The target was a CZB domain-containing protein from Gammaproteobacteria.

Target sequence: MATSSSQIDVVVTQVLAQSGRMQQVIHSAASTSFLNTTKLDHAVWKNTIYRLIDQQHFHEPVSDHAQCRLGKWYFEGQGAELFAHKPGFRELDGPHKRVHESGKAALHAREQGDIKSMVEQLKTMENASMQVVHCIDRLLESA

Starting minibinder sequence: NPSSGGGSLEELSLRLTRAFQRQRLAQLRTARRNVRALIREAEAKDSDSDDDQSWLRDARRGARGFTRRIERIEAMNDDEFAAFYAAYIASQ

Predicted starting complex, target first:
């Protein structure tokens, strides 16, 4: 049976509305799973810093803030696409960068024998890490 | 010839393709607008901190990325977009 142009417009509108609802559900679940996983990524990343300090392995590469999954998600991925309008999105980047920079600085300080600076950098890393988790939790609550 | 069921199905498929193309472009344009609003807010602060300048550099790169994605989709014909969109949905 041939469908008129007006009937086709109705079907198209209904399909788009259903697709939009399905996309919203999928994106909410995927974002929740992803953001919780990145908290674990950063716990593992911090433990790597502690392990490298303990083993005195100062030249093993560790990821930069832009190389990790959260950084890629933030600027060009679904974070930018879906979360840029939400309160707290801008606030995430500073603490996230500080985790990676202070962890590397702690490794450098330990390599130089500067234990005082190493401890200060590790404290900065842990404080920034708590701020990242807080920002992620705010984004999850606003989802 | 409008009596063919294949003709009506082809018309439905084409209209869906174009409607999804418009919807995807609207999503990307909204995302770009939101990132640009954050950039303008950061520029109005006129901060010279390394963190703020680093963020601005990366955010501006992200906005240019949205522009490239928009321009690529705008240049697609119907068949190209249909193939692109099938791959996009499969990746979700």
């Amino acid at each position: 049976m041939a469908t008129s142009s007006s009937q086709i417009d109705v079907v198209v509108t209904q399909v788009l509305a259903q697709s939009g609802r399905m996309q919203q559900v999928i994106h909410s679940a995927a974002s929740t799973s992803f953001l919780n996983t990145t908290k674990l990524d950063h716990a593992v990343w911090k433990n790597t810093i502690y392990r490298l300090i303990d083993q005195q392995h100062f030249h093993e590469p560790v990821s930069d803030h832009a190389q990790c999954r959260l950084g890629k998600w933030y600027f060009e991925g679904q974070g930018a696409e879906l979360f840029a309008h939400k309160p707290g999105f801008r606030e995430l980047d500073g603490p996230h960068k500080r985790v990676h920079e202070s962890g590397k600085a702690a490794l450098h300080a330990r390599e130089q024998g500067d234990i005082k600076s190493m401890v200060e950098q590790l404290k900065t890393m842990e404080n920034a890490s708590m701020q990242v988790v807080h920002c992620i939790d705010r984004l999850l609550e606003s989802a | 010839n409008p009596s063919s069921g294949g003709g009506s199905l082809e018309e439905l498929s084409l209209r869906l393709t174009r409607a999804f193309q418009r919807q995807r472009l609207a999503q990307l344009r909204t995302a770009r607008r939101n990132v640009r609003a954050l950039i303008r807010e950061a520029e109005a602060k006129d901060s010279d901190s390394d963190d703020d300048q680093s963020w601005l550099r990366d955010a501006r790169r992200g906005a240019r990325g949205f522009t490239r994605r928009i321009e690529r989709i705008e240049a697609m014909n119907d068949d190209e977009f249909a193939a692109f969109y099938a791959a996009y949905i499969a990746s979700q």

All structures and effects on binding were computed, and none was tested experimentally.

Predicted binding after W55F improved on the starting design, making this variant the current lead. On binder helix 2, Phe55 gave up the tryptophan's hydrogen bond to target Tyr74 but packed against target Tyr74, Phe75, Arg90 and Asp93. An aromatic ring apparently sufficed without a hydrogen-bond donor.

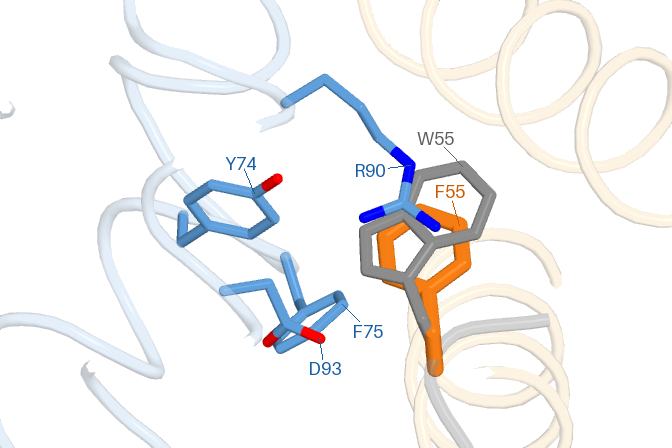
W55F beside target Tyr74, Phe75, Arg90 and Asp93, with the old side chain gray, the new one orange and target residues blue. Each close-up shows one of several predicted models, with close polar atoms joined by dashes; a bond that most other predictions lack is treated as absent in the text.

Carrying E41D/D58H/R69K, the binder was predicted to bind more strongly than the current lead, and all three mutations were kept. Binder His58 retained the aspartate's contact with target Phe75 and also reached target Ala66. Binder position 41 stayed unengaged, and position 69 still hydrogen-bonded to the backbone of target Glu76. The histidine's broader packing may have helped, although its effect was not isolated.

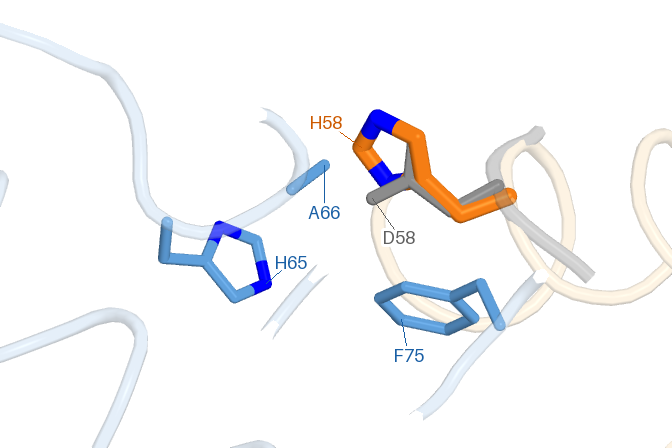
D58H beside target His65, Ala66 and Phe75.

If tested, P2S/S54N/H58N would be expected to come out far behind the current lead. Binder Asn58 touched target Phe75 but no longer Ala66, binder Asn54 kept the serine's contact with target Lys97, and binder position 2 remained free. These modest changes did not explain so large a drop.

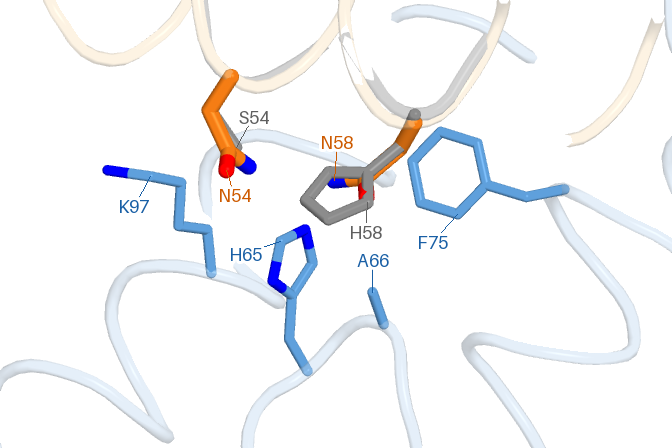
H58N and S54N beside target His65, Ala66, Phe75 and Lys97.

The modeled consequence of D46G/A59S was strengthened binding, and both mutations entered the current lead. Binder loop position 46 made no lasting contact before or after, and binder Ser59 only grazed target Phe75, as alanine had. The contacts left the gain unexplained.

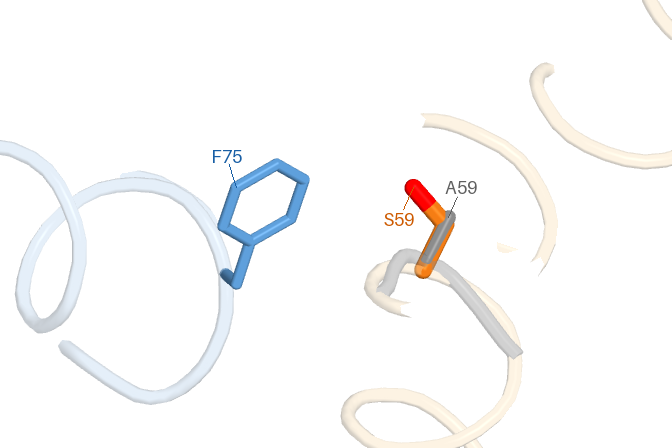
A59S beside target Phe75.

For F55L/F66W/Y88F, binding was expected to fall sharply. Binder Leu55 lost the ring's contacts with target Tyr74 and Arg90. The bulkier binder Trp66 kept target Ala80 but left Glu81 for Glu76, Gly77 and a hydrogen bond to the Phe75 backbone. Binder Phe88 lost faint contacts with target His27 and Glu81. Disturbed aromatic packing on helix 2 was a plausible cause.

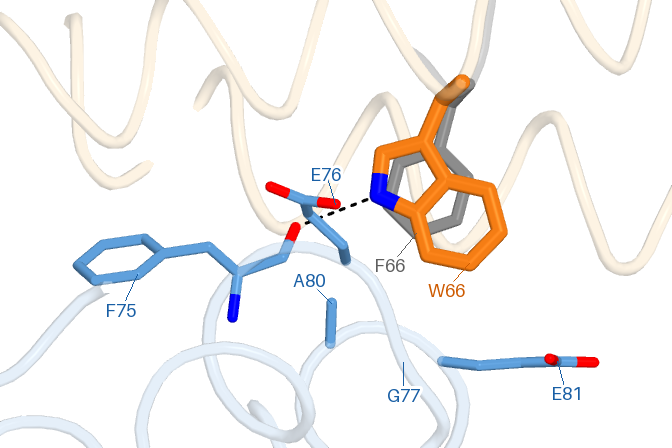
F66W beside target Phe75, Glu76, Gly77, Ala80 and Glu81.

Computed binding after P2S/A87E was essentially unchanged, and the current lead stood. Neither binder position, one in the N-terminal loop and one on helix 3, engaged the target before or after mutation.

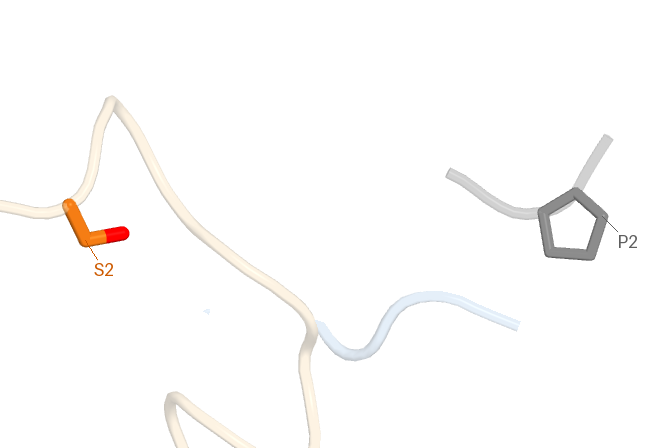
P2S, with the old binder overlaid on the new pose and no target residue nearby.

With V35Y/S59I, the binder was predicted to be much weaker than the current lead. On binder helix 1, Tyr35 kept the valine's contact with target Ala80, reached Ala84 and hydrogen-bonded to the target backbone at Tyr74 and Phe75. Binder Ile59 now packed against target Phe75. However, binder Leu38 lost target Ala84 and binder Phe55 lost target Phe75, suggesting that the larger side chains displaced useful neighbors.

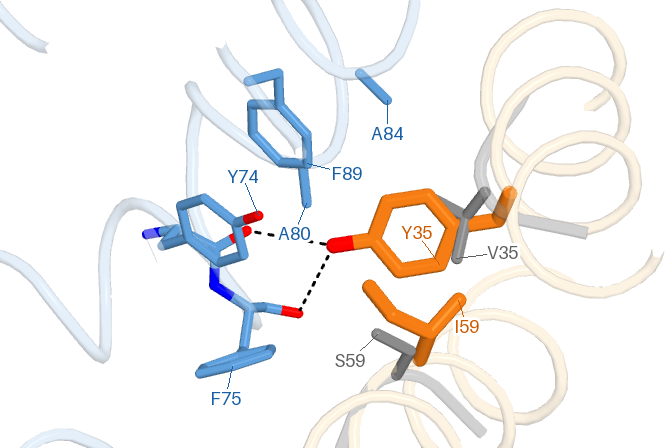
V35Y and S59I beside target Tyr74, Phe75, Ala80, Ala84 and Phe89.

In a test, H58N/S59A would be expected to finish level with the current lead, and it was not adopted. Binder Asn58 again lost target Ala66, binder Ala59 still skimmed target Phe75, and binder Arg61 gained a salt bridge to target Glu76. Since H58N and P2S had now each been tolerated, the earlier large drop may have reflected S54N or the combination.

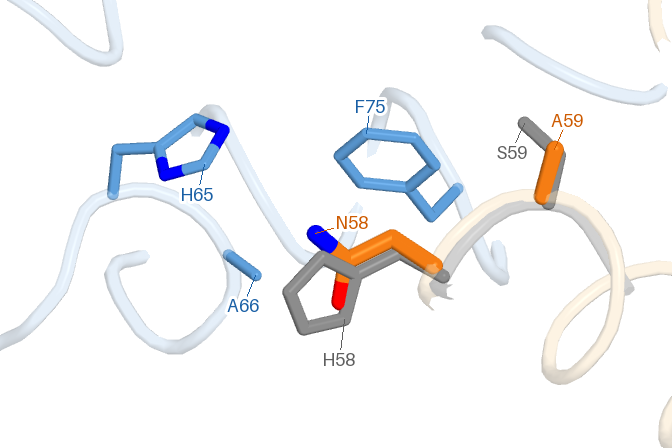
H58N and S59A beside target His65, Ala66 and Phe75.

The predicted consequence of A87E alone was preserved binding. Neither alanine nor glutamate at this binder position held a target contact, and the mutation was not carried forward.

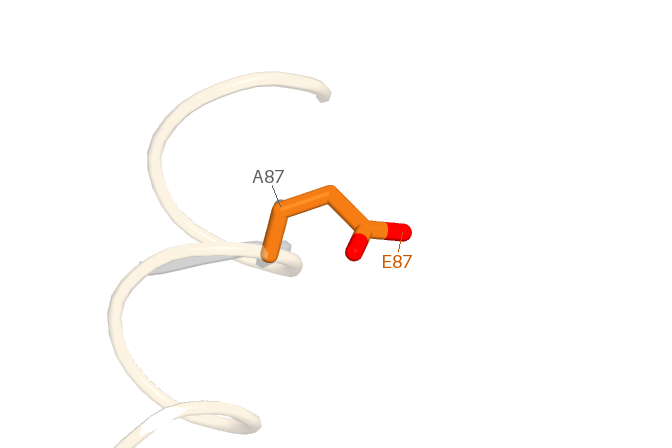
A87E, with no target residue close enough to draw.

For L16Y/Q23N/D50T, the model expected binding to fall steeply. Binder Tyr16 still lay against target Val12 and Val15, but neighboring binder Leu12 and Phe20 lost target Val11 and Ser19, respectively. Binder Asn23 lost light contacts with target Leu16 and Gln23, and the uncharged binder Thr50 forfeited a salt bridge to target Lys97. Looser helix 1 packing and the missing charge could both have contributed.

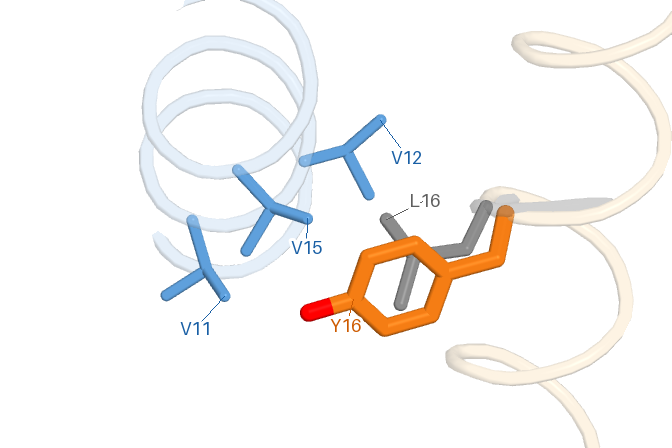
L16Y beside target Val11, Val12 and Val15.

Modeled binding after L28V/D52A/S54A was greatly reduced. Binder Ala52 could not keep the aspartate's salt bridge to target Arg90, and the bridge from binder Asp51 to target Arg98 also disappeared. Binder Val28 lost a marginal contact with target Glu81, while binder Ala54 still met target Lys97. Poorer charge pairing seemed the likeliest explanation.

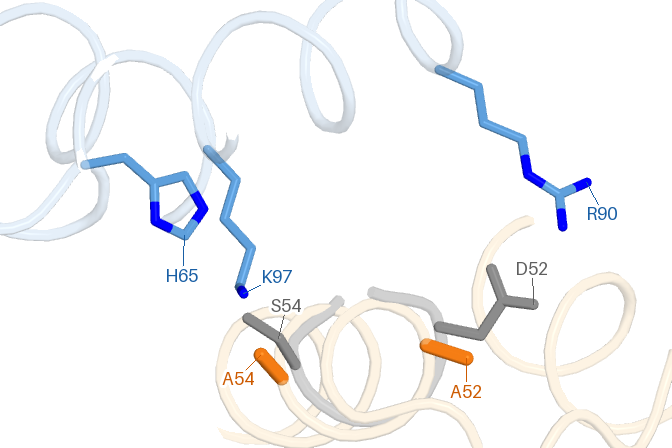
S54A and D52A beside target His65, Arg90 and Lys97.

Carrying P2S/L12R/A19R, the binder was predicted to be weaker than the current lead. Binder Leu12 had rested on target Ile8 and Val11, and binder Ala19 on target Leu16, but neither arginine found a stable partner. Binder position 2 stayed free, and binder Arg15 lost its salt bridge to target Asp9. Long, charged side chains probably suited this nonpolar stretch of target helix poorly.

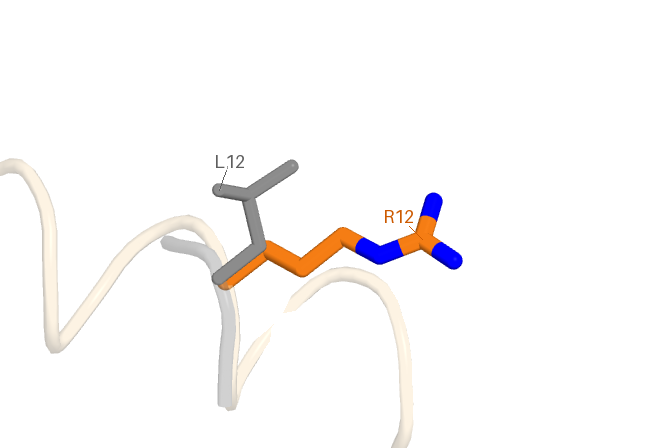
L12R, with the old binder overlaid on the new pose and no target residue nearby.

If tested, A19F/Y88N would be expected to trail the current lead. Binder Phe19 kept the alanine's contact with target Leu16, but binder Glu11, Leu12 and Leu16 lost target Ile8, Val11 and Val12, respectively. The ring may have wedged the helices apart, although binder Asn88 also gave up slight contacts with target His27 and Glu81.

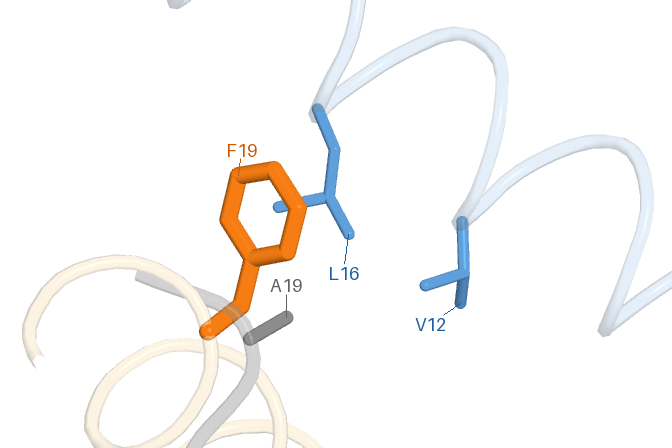
A19F beside target Val12 and Leu16.

The computed consequence of L16E/A19V/D52S was severely weakened binding. Binder Glu16 left target Val12 and Val15 for target Leu16, which binder position 19 still touched, and binder Ser52 lost the salt bridge to target Arg90. Adding charge to a nonpolar patch and removing it from an ion pair were both plausible costs.

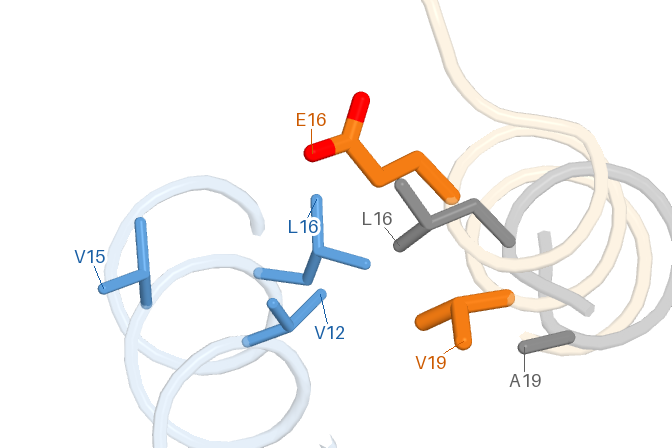
L16E and A19V beside target Val12, Val15 and Leu16.

For D51E/H58V/F66L, binding was expected to drop markedly. In the current lead, binder Asp51 paired with target Lys97 and Arg98, binder His58 met target Ala66 and Phe75, and binder Phe66 covered target Ala80 and Glu81. The variant could not be placed reliably on the target, so its contacts offered no explanation.

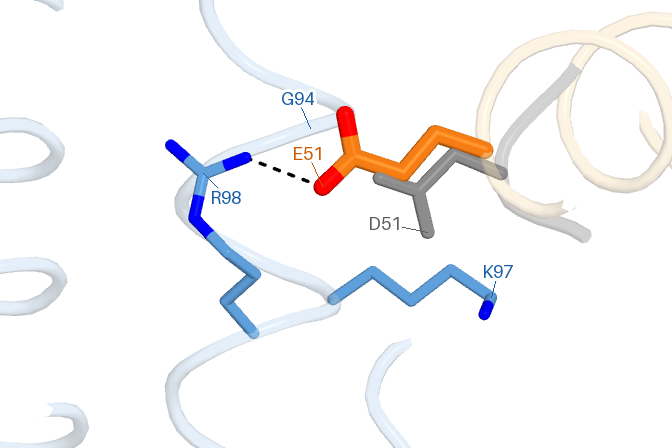
D51E beside target Gly94, Lys97 and Arg98.

Predicted binding after F66L alone was reduced. Binder Leu66 lost target Ala80 and only brushed Glu81, while binder Phe55 slipped off target Phe75. A new salt bridge from binder Lys69 to target Glu81 did not compensate, suggesting that the flat phenyl ring covered this surface better than a branched side chain.

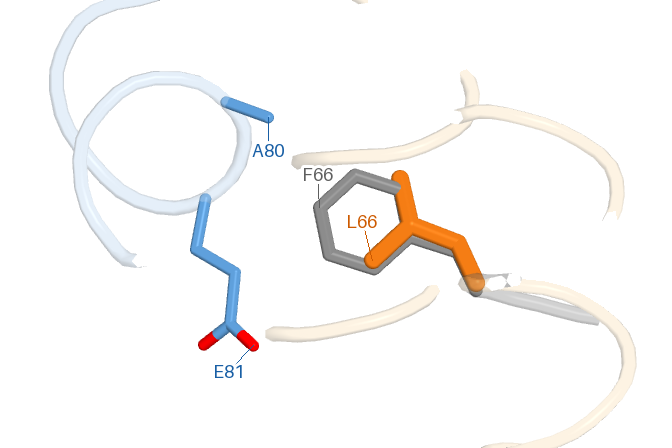
F66L beside target Ala80 and Glu81.

With N34H/F55W, the binder was predicted to be about as strong as the current lead, which was retained. Binder His34 added target Ala84 to the asparagine's contact with His85, and binder Trp55 regained its hydrogen bond to target Tyr74 with packing intact. The earlier advantage of phenylalanine therefore seemed to depend on the surrounding sequence.

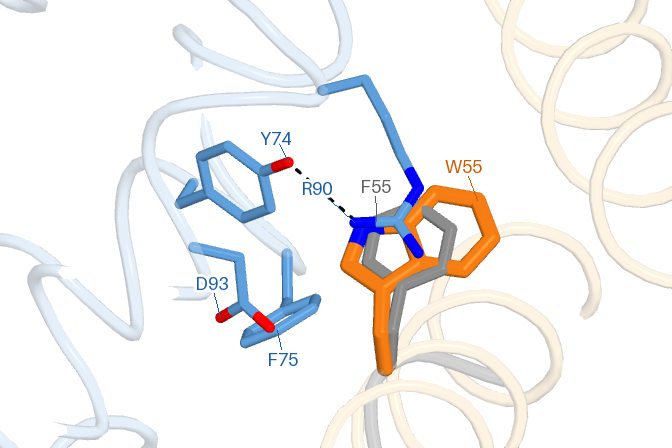
F55W beside target Tyr74, Phe75, Arg90 and Asp93.

The best design overall carried E41D/D46G/W55F/D58H/A59S/R69K. It was predicted to bind far better than the starting design, and its interface was modeled with confidence.

Final sequence: NPSSGGGSLEELSLRLTRAFQRQRLAQLRTARRNVRALIRDAEAKGSDSDDDQSFLRHSRRGARGFTRKIERIEAMNDDEFAAFYAAYIASQ

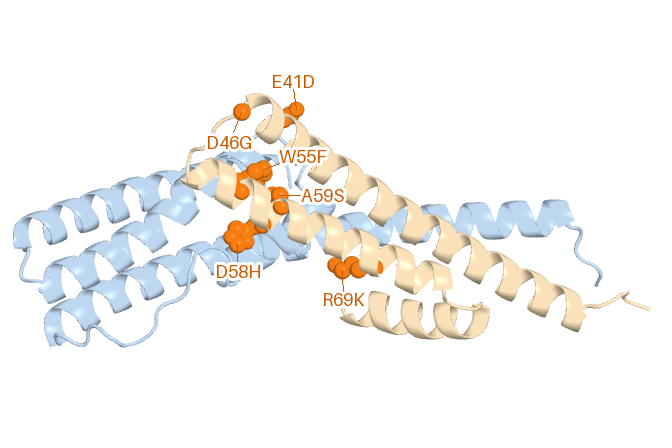
The final complex, with the target pale blue, the binder pale orange and side chains that differ from the start as orange spheres.

The predictions favored compact nonpolar side chains on binder helix 1, with Leu12, Leu16 and Ala19 facing target Ile8, Val11, Val12, Val15 and Leu16. On binder helix 2, they favored an aromatic ring at position 55 against target Tyr74 and Phe75, and phenylalanine at position 66 over target Ala80 and Glu81. Binder position 58 accommodated histidine, though it was not essential. They also favored keeping binder Asp50, Asp51 and Asp52 opposite target Arg90, Lys97 and Arg98, albeit on evidence from combined mutations. The changes to avoid, by these predictions, were charge or extra bulk at binder positions 12, 16 and 19, enlarging positions 35 and 59 together, replacing either helix 2 phenylalanine with leucine, and neutralizing the aspartate cluster.